A lysine on a glycine-rich loop was the most distinctive residue of this site, flanked by short strands bearing hydrophobic side chains and a histidine, with an acidic helix start farther along. The target was an Rrf2 family transcriptional regulator from Lachnospiraceae, possibly a single domain of it. Every structure and binding effect I describe came from prediction, with nothing tested at the bench.

Here is the target: MQLQMTTDYALRILVELAEQQRVVSSTELSQRLDMPAKYVLQVGRKLKDYQFAHTVSGSKGGYILARAPEDITVYDVMEAFEGTTKINRCLEHSEYCGRSATTSCAVHSLFCEVQHSLEIKLKSETLATLLARNKRRTG

And here is the starting minibinder, 84 residues long: NEYIYREYRRLQRRLRWYERLLRILENYEAAYYYEDDDEGDDGDDGDTARRRAAARGGSENLRRIIRYVREQIAELRYMIAALQ

The predicted pose of the binder on its target:
């Protein structure tokens, strides 16, 4: 699985909003994150649609978090933007495991274990934990 | 019981976060979305009318967000009270 660019941008924007704890304009987000303004606007609309952020309208508007940073997991953001966190098609569609049951079962079992570990890690990380990581790295 | 205590503390933290968010939004409204007088003779300028309409639209959007946040706070207070 390779993350879409918009998913990476979404996490970066959300961590910045968690840090700033105010309405932040798209122009300011673009400058702080060194992110093209068109991508800030594109991702920001999705963040509003997925209810991770509110969009405040008007010339003095921008974005502000809609949920507490400790309540937004990295898993939540990835699932919203990617549609799935499954690393393999057979984890999405069990019918791909049918023809060589012994070999398919062993390989499928391995990928289930990897998928489980991945989901545990992603669900254990929140905007709050990411923000704490940034403060330790810059301090 | 440990489950109830952990749930109570979790809901309290969430409530405090929404209360802070509400204060931020209300301060933002006061700073940037001032309500104009409705006297009849200063609103006839076309540019002024468009600016007032845009400001009213932005203010309405912000008021909707504030209403939503207040509803979340009320729900959390109810849920917390139910655990006591």
């Amino acid at each position: 699985m390779q993350l879409q660019m918009t998913t990476d941008y979404a996490l970066r924007i959300l961590v910045e909003l968690a840090e700033q704890q105010r309405v932040v304009s798209s122009t300011e987000l673009s400058q702080r994150l060194d992110m093209p303004a068109k991508y800030v606007l594109q991702v920001g609309r999705k963040l509003k649609d997925y209810q991770f952020a509110h969009t405040v309208s008007g010339s003095k508007g921008g974005y502000i978090l809609a949920r507490a940073p400790e309540d937004i997991t990295v898993y939540d953001v990835m699932e919203a933007f990617e549609g799935t966190t499954k690393i393999n098609r057979c984890l999405e569609h069990s019918e791909y495991c049918g023809r060589s049951a012994t070999t398919s079962c062993a390989v499928h079992s391995l990928f289930c274990e990897v998928q489980h570990s991945l989901e545990i890690k992603l669900k254990s990380e929140t905007l709050a934990t990411l923000l704490a990581r940034n403060k330790r790295r810059t301090g | 019981n440990e489950y109830i205590y952990r749930e109570y503390r979790r809901l309290q933290r969430r409530l405090r976060w929404y209360e802070r968010l509400l204060r931020i939004l209300e301060n933002y409204e006061a700073a940037y979305y001032y309500e104009d007088d409705d006297e009849g003779d200063d609103g006839d300028d076309g540019d002024t009318a468009r600016r007032r309409a845009a400001a009213r639209g932005g203010s309405e959007n912000l008021r909707r967000i504030i209403r939503y946040v207040r509803e979340q706070i009320a729900e959390l207070r109810y849920m917390i009270a139910a655990l006591q």

On the binder's first helix, R13 and R14 formed salt bridges with target E70 and D71, and W17 lay along target residues L65 to P69. Binder L21 and L25 met target I64, while Y28 and Y32 reached that lysine, K60. On the second helix, N61 hydrogen-bonded to the target backbone at T55 and S57, and I65 and Y68 leaned on target H54. Substitutions were always made in the binder, on the best design so far, which I call the template.

With Y33T and Y68N, the binder was predicted to grip the target about the same. Position 33 had no steady contact either way. The short asparagine lost the tyrosine's contact with target H54, suggesting that this ring was dispensable. The template stayed.

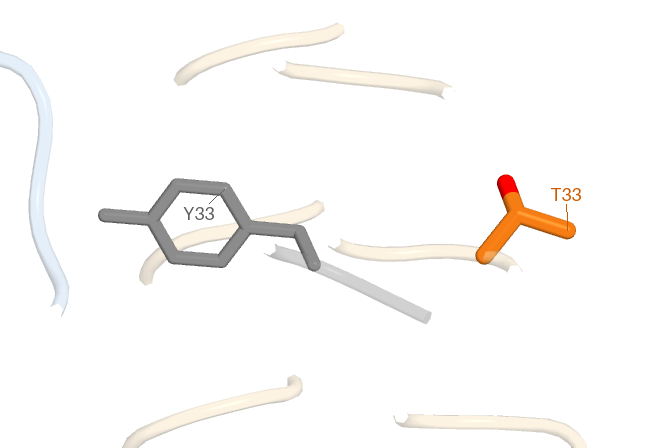
Y33T with the old binder laid onto the new pose, old side chain gray and new orange; target residues, blue in these close-ups, are too distant to appear. Dashes in these pictures mark polar contacts in a single prediction; a bond that most other predictions lack is treated as absent in the text.

After L21Q and Y68H, the modelled hold was looser than the template's. Glutamine still lay against target I64, while histidine only grazed target H54. Since the first design had tolerated losing that contact, I suspect the glutamine, though nothing isolated it.

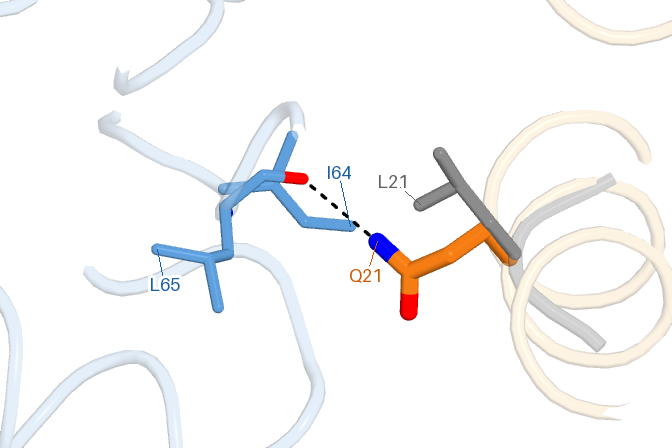
L21Q beside target I64 and L65.

The R14K and L21F variant's predicted grip was far looser, and it could not be placed reliably. Lysine kept the charge but lacked arginine's broad hydrogen-bonding head for target D71, and phenylalanine may have crowded target I64. Either could have been responsible.

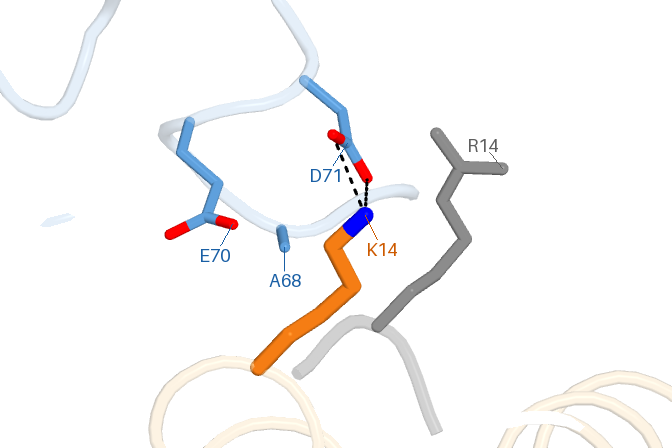
R14K with target A68, E70 and D71.

With I24A and L62N, the computed grip was worse. Position 24 only brushed the target before and after. Asparagine 62 traded a faint contact with target V56 for contact with S57, including a backbone hydrogen bond, and binder Y28 moved its own bond from target K60 to S57. The new bond may not have repaid the loss of hydrophobic bulk.

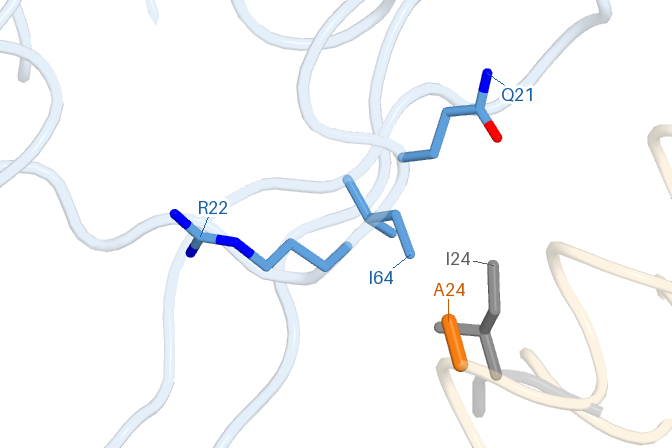
I24A near target Q21, R22 and I64.

After R14N and N61T, the binder was expected to hold far more loosely, and its position was uncertain. Neutral asparagine could not form a salt bridge with target D71, and threonine lacked the amide suited to the backbone at target T55 and S57. Two polar anchors had changed at once, so I cannot divide the blame.

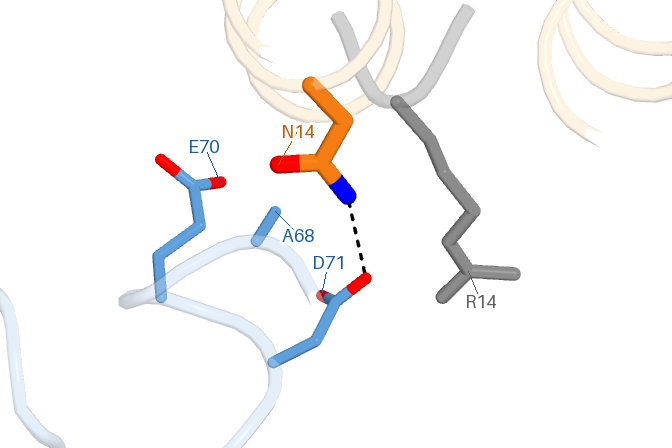
R14N with target A68, E70 and D71.

The R20Y, Y33L and G58T variant's modelled grip was looser. Tyrosine rested on target Q21 without arginine's hydrogen bond, position 33 stayed out of contact, and threonine settled against target S57. Binder E35 even gained a salt bridge with target K60, so the contacts offered no clear explanation.

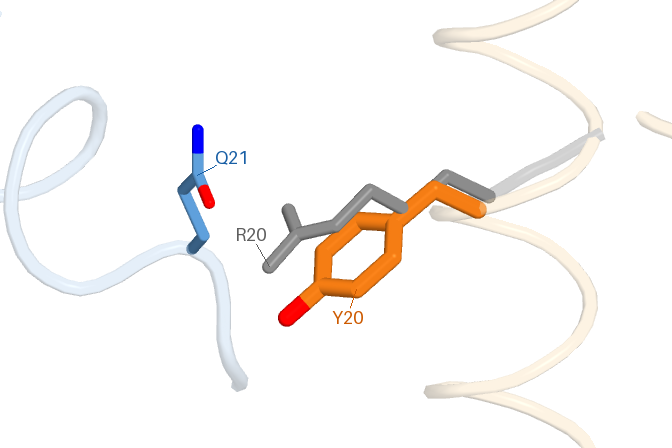
R20Y next to target Q21.

With Y18Q and G58K, predicted binding was about the same. Glutamine bonded to the backbone of target A66, and lysine lay against target S57 and G58. However, binder Y28 left target K60, and R13 took over the D71 salt bridge from R14. Gains and losses perhaps cancelled, and the starting design remained the template.

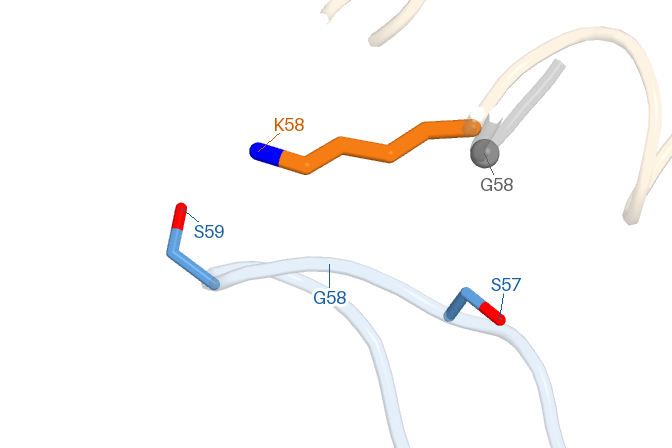
G58K alongside target S57, G58 and S59.

After R20S, L25T and G58A, the computed hold was far looser, with no trustworthy placement. The template's arginine had bonded to target Q21 and its leucine had touched target I64. Shortening both may have removed too much support, although no single substitution could be blamed.

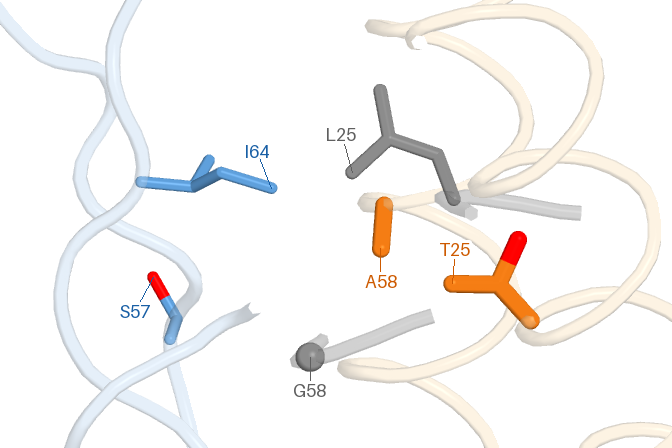
L25T and G58A near target S57 and I64, with the variant laid onto the earlier design's pose.

The Y32F and L62F variant's predicted grip was far looser. Stripped of its hydroxyl, residue 32 left target K60 and merely skimmed S57. Phenylalanine 62 pressed on target V56, but binder L25, N61 and Y68 lost contacts with target I64, T55 and H54, respectively. The bulky ring may have wedged the surfaces apart.

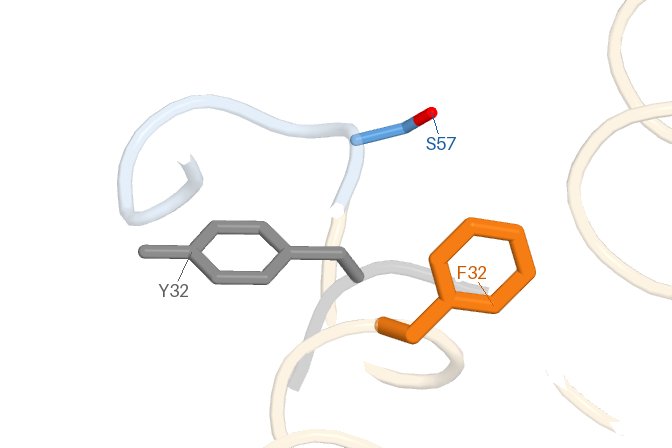
Y32F near target S57, with the old binder laid onto the new pose.

With R20N and E26L, the modelled grip was about the same, and the template stood. Position 26 made no steady contact, and asparagine gave up the hydrogen bond to target Q21. That bond thus looked optional, and its loss alone was unlikely to explain the earlier setbacks involving position 20.

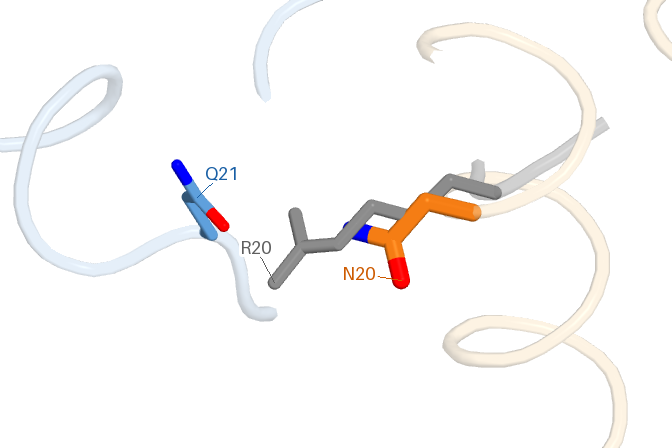
R20N beside target Q21.

After L21N and L62I, the binder was predicted to hold more tightly than the template. Asparagine eased away from target I64, only brushing it and L65. Isoleucine sat against target V56, which leucine had hardly reached, and binder Y33 joined it there. A compact, branched side chain plausibly suited that valine, but the credit belonged to the pair. This design became the template.

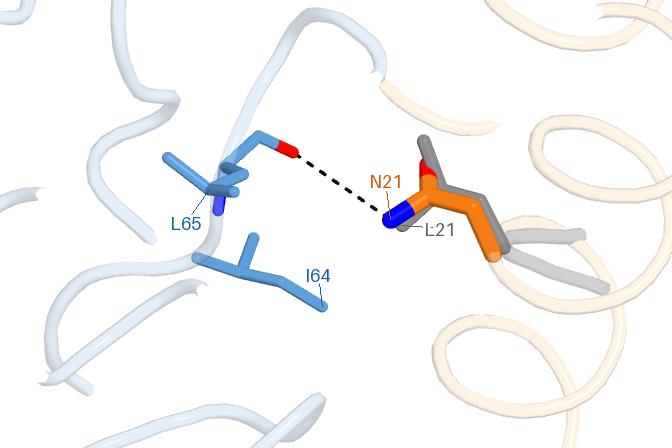
L21N near target I64 and L65.

The Y3A, Y28I and G58A variant's computed grip was tighter again. Position 3 made no steady contact, isoleucine kept the tyrosine's contact with target V23, and alanine 58 nestled against target S57. Binder A31 now met target K60, and Y32 bonded to the S57 backbone, though contacts with target E70, A66 and I64 were lost. Perhaps the smaller residue 28 let the loop settle closer. All three substitutions entered the template.

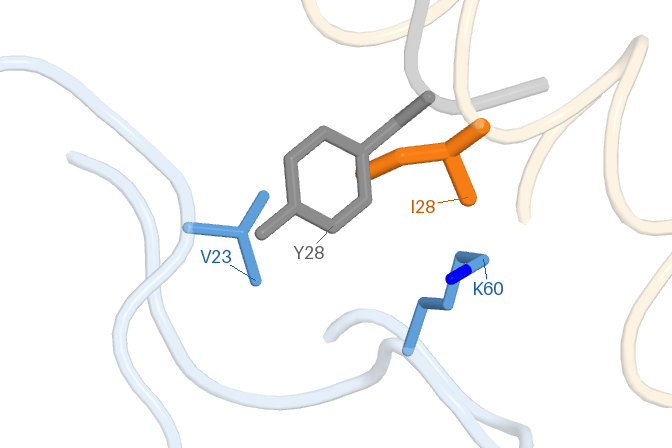
Y28I with target V23 and K60.

With A31D and Y68F, predicted binding was about the same, so neither was kept. Aspartate added a salt bridge to target K60, and phenylalanine preserved the contact with target H54. Exposed charge pairs often gain little because they compete with water, which may have applied here.

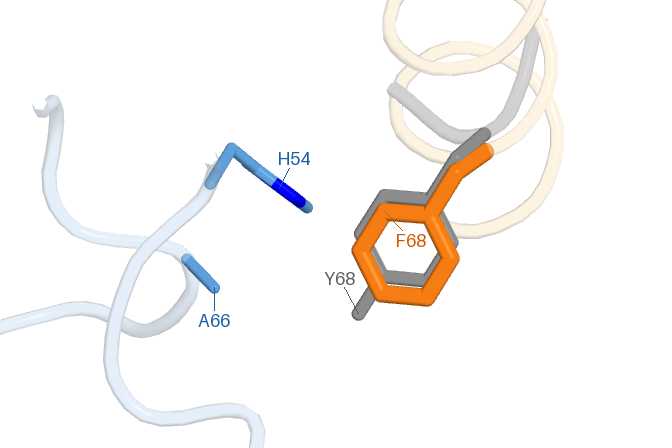
Y68F beside target H54 and A66.

After E19Q, A31D and I62V, the modelled hold roughly matched the template's. Position 19 stayed clear of the target, and aspartate again paired with target K60. The shorter valine largely lost touch with target V56, while binder N21 moved against target I64. Any cost was small or offset, and the template was unchanged.

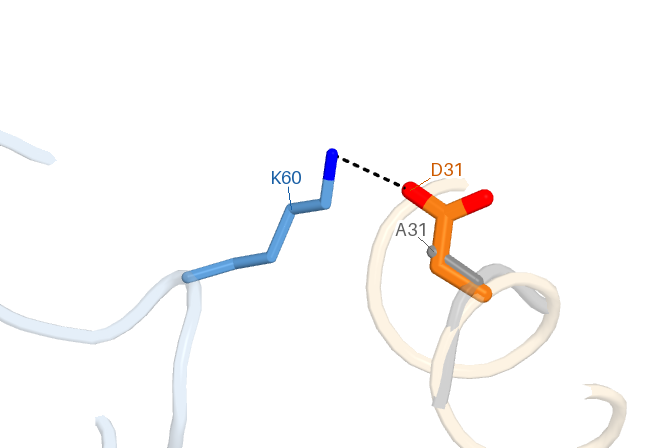
A31D facing target K60.

The W17F and A31D variant's expected grip was no tighter or looser than before. Phenylalanine covered the same target stretch, L65 to P69, suggesting that a smaller aromatic face sufficed. The K60 salt bridge returned, and binder N21 gained target I64 as I62 lost target V56. Neither substitution was adopted.

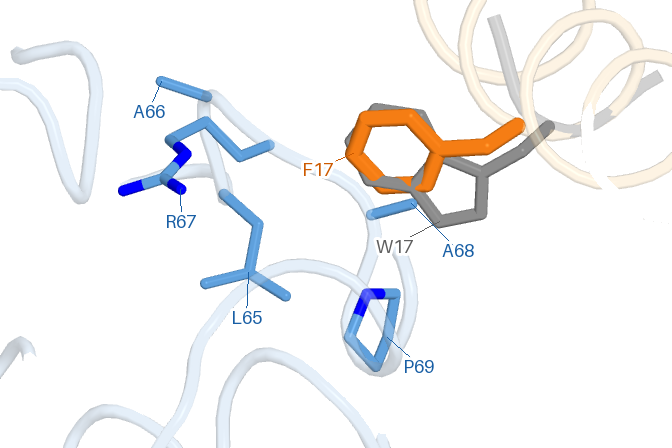
W17F along target L65 to P69.

With R14Y and I65L, the computed grip was far worse. Tyrosine touched target A68, E70 and D71, but offered D71 a hydrogen bond in place of a salt bridge. Leucine retained target H54 and V56, though binder I62 slipped off V56. I suspect the lost arginine, since every replacement for it had fared badly, albeit always alongside another substitution.

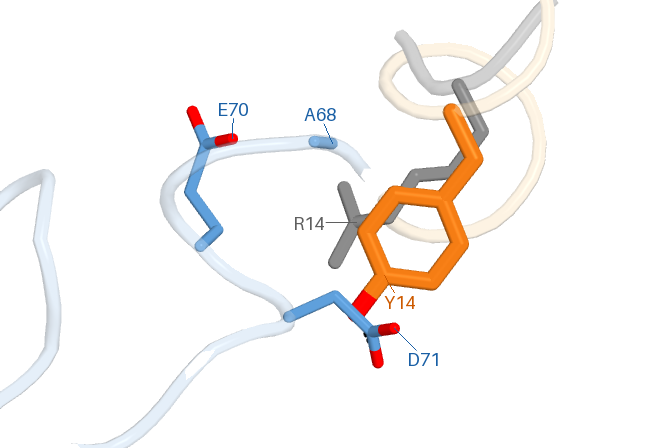
R14Y against target A68, E70 and D71.

After W17F and R56H, the binder was predicted to hold about as tightly as the template, which stayed. Binder position 56 had no steady contact, and phenylalanine again covered the tryptophan's patch. Binder Y18 and N21 gained target A66 and I64, while I62 lost target V56. This strengthened the case that either ring would serve.

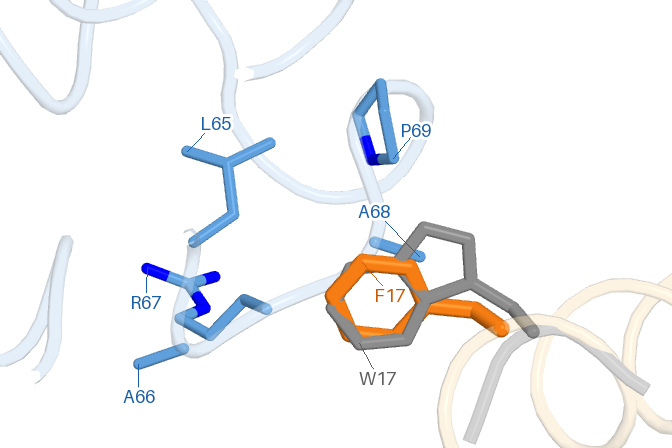
W17F over target L65 to P69.

The L25M, A31K and I62Y variant's modelled grip was far looser. Methionine reached target I64, but lysine lost alanine's contact with target K60, plausibly through charge repulsion. Tyrosine kept target V56, while binder Y32 lost its packing against target S57 and G58, and W17 left A66. As with phenylalanine, a ring at 62 may have been too large. These substitutions were dropped.

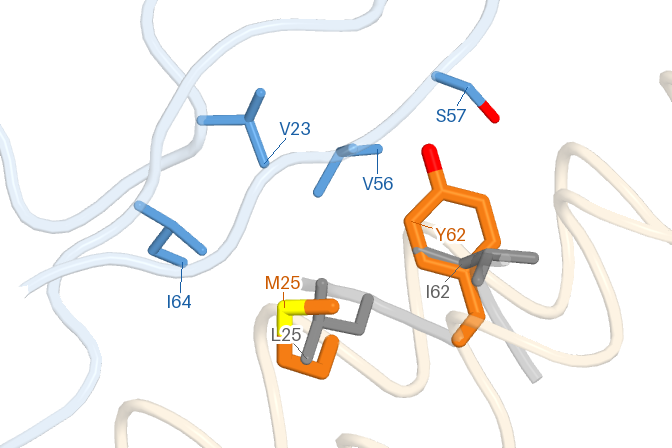
I62Y and L25M among target V23, V56, S57 and I64.

The best design overall carried Y3A, L21N, Y28I, G58A and L62I. It was predicted to bind better than the start, with a confidently modelled interface.

Its sequence was: NEAIYREYRRLQRRLRWYERNLRILENIEAAYYYEDDDEGDDGDDGDTARRRAAARGASENIRRIIRYVREQIAELRYMIAALQ

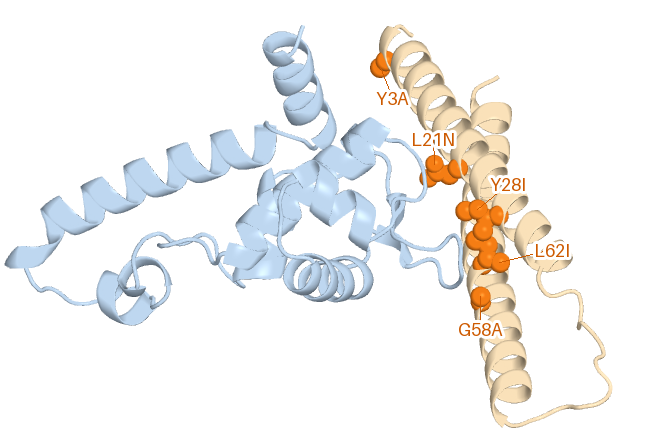
The final complex, target pale blue and binder pale orange, with side chains that differ from the start as orange spheres.

So what did this target want? The predictions favored arginine at binder position 14 for target D71, and an aromatic face at 17, tryptophan or phenylalanine, over target L65 to P69. They favored compact side chains elsewhere: asparagine at 21 near target I64, isoleucine at 28 and 62 against target V23 and V56, and alanine at 58 beside target S57, although these gains came in groups. The best design also kept Y32 and N61 for hydrogen bonds to the target backbone, and I65 against target H54 and V56.

Binder positions 20 and 68 tolerated losing their contacts, and a salt bridge from 31 brought no evident gain. The things to avoid, judging from designs with several substitutions each, were replacing R14 or N61, putting rings at 21 or 62, and setting a positive charge opposite target K60.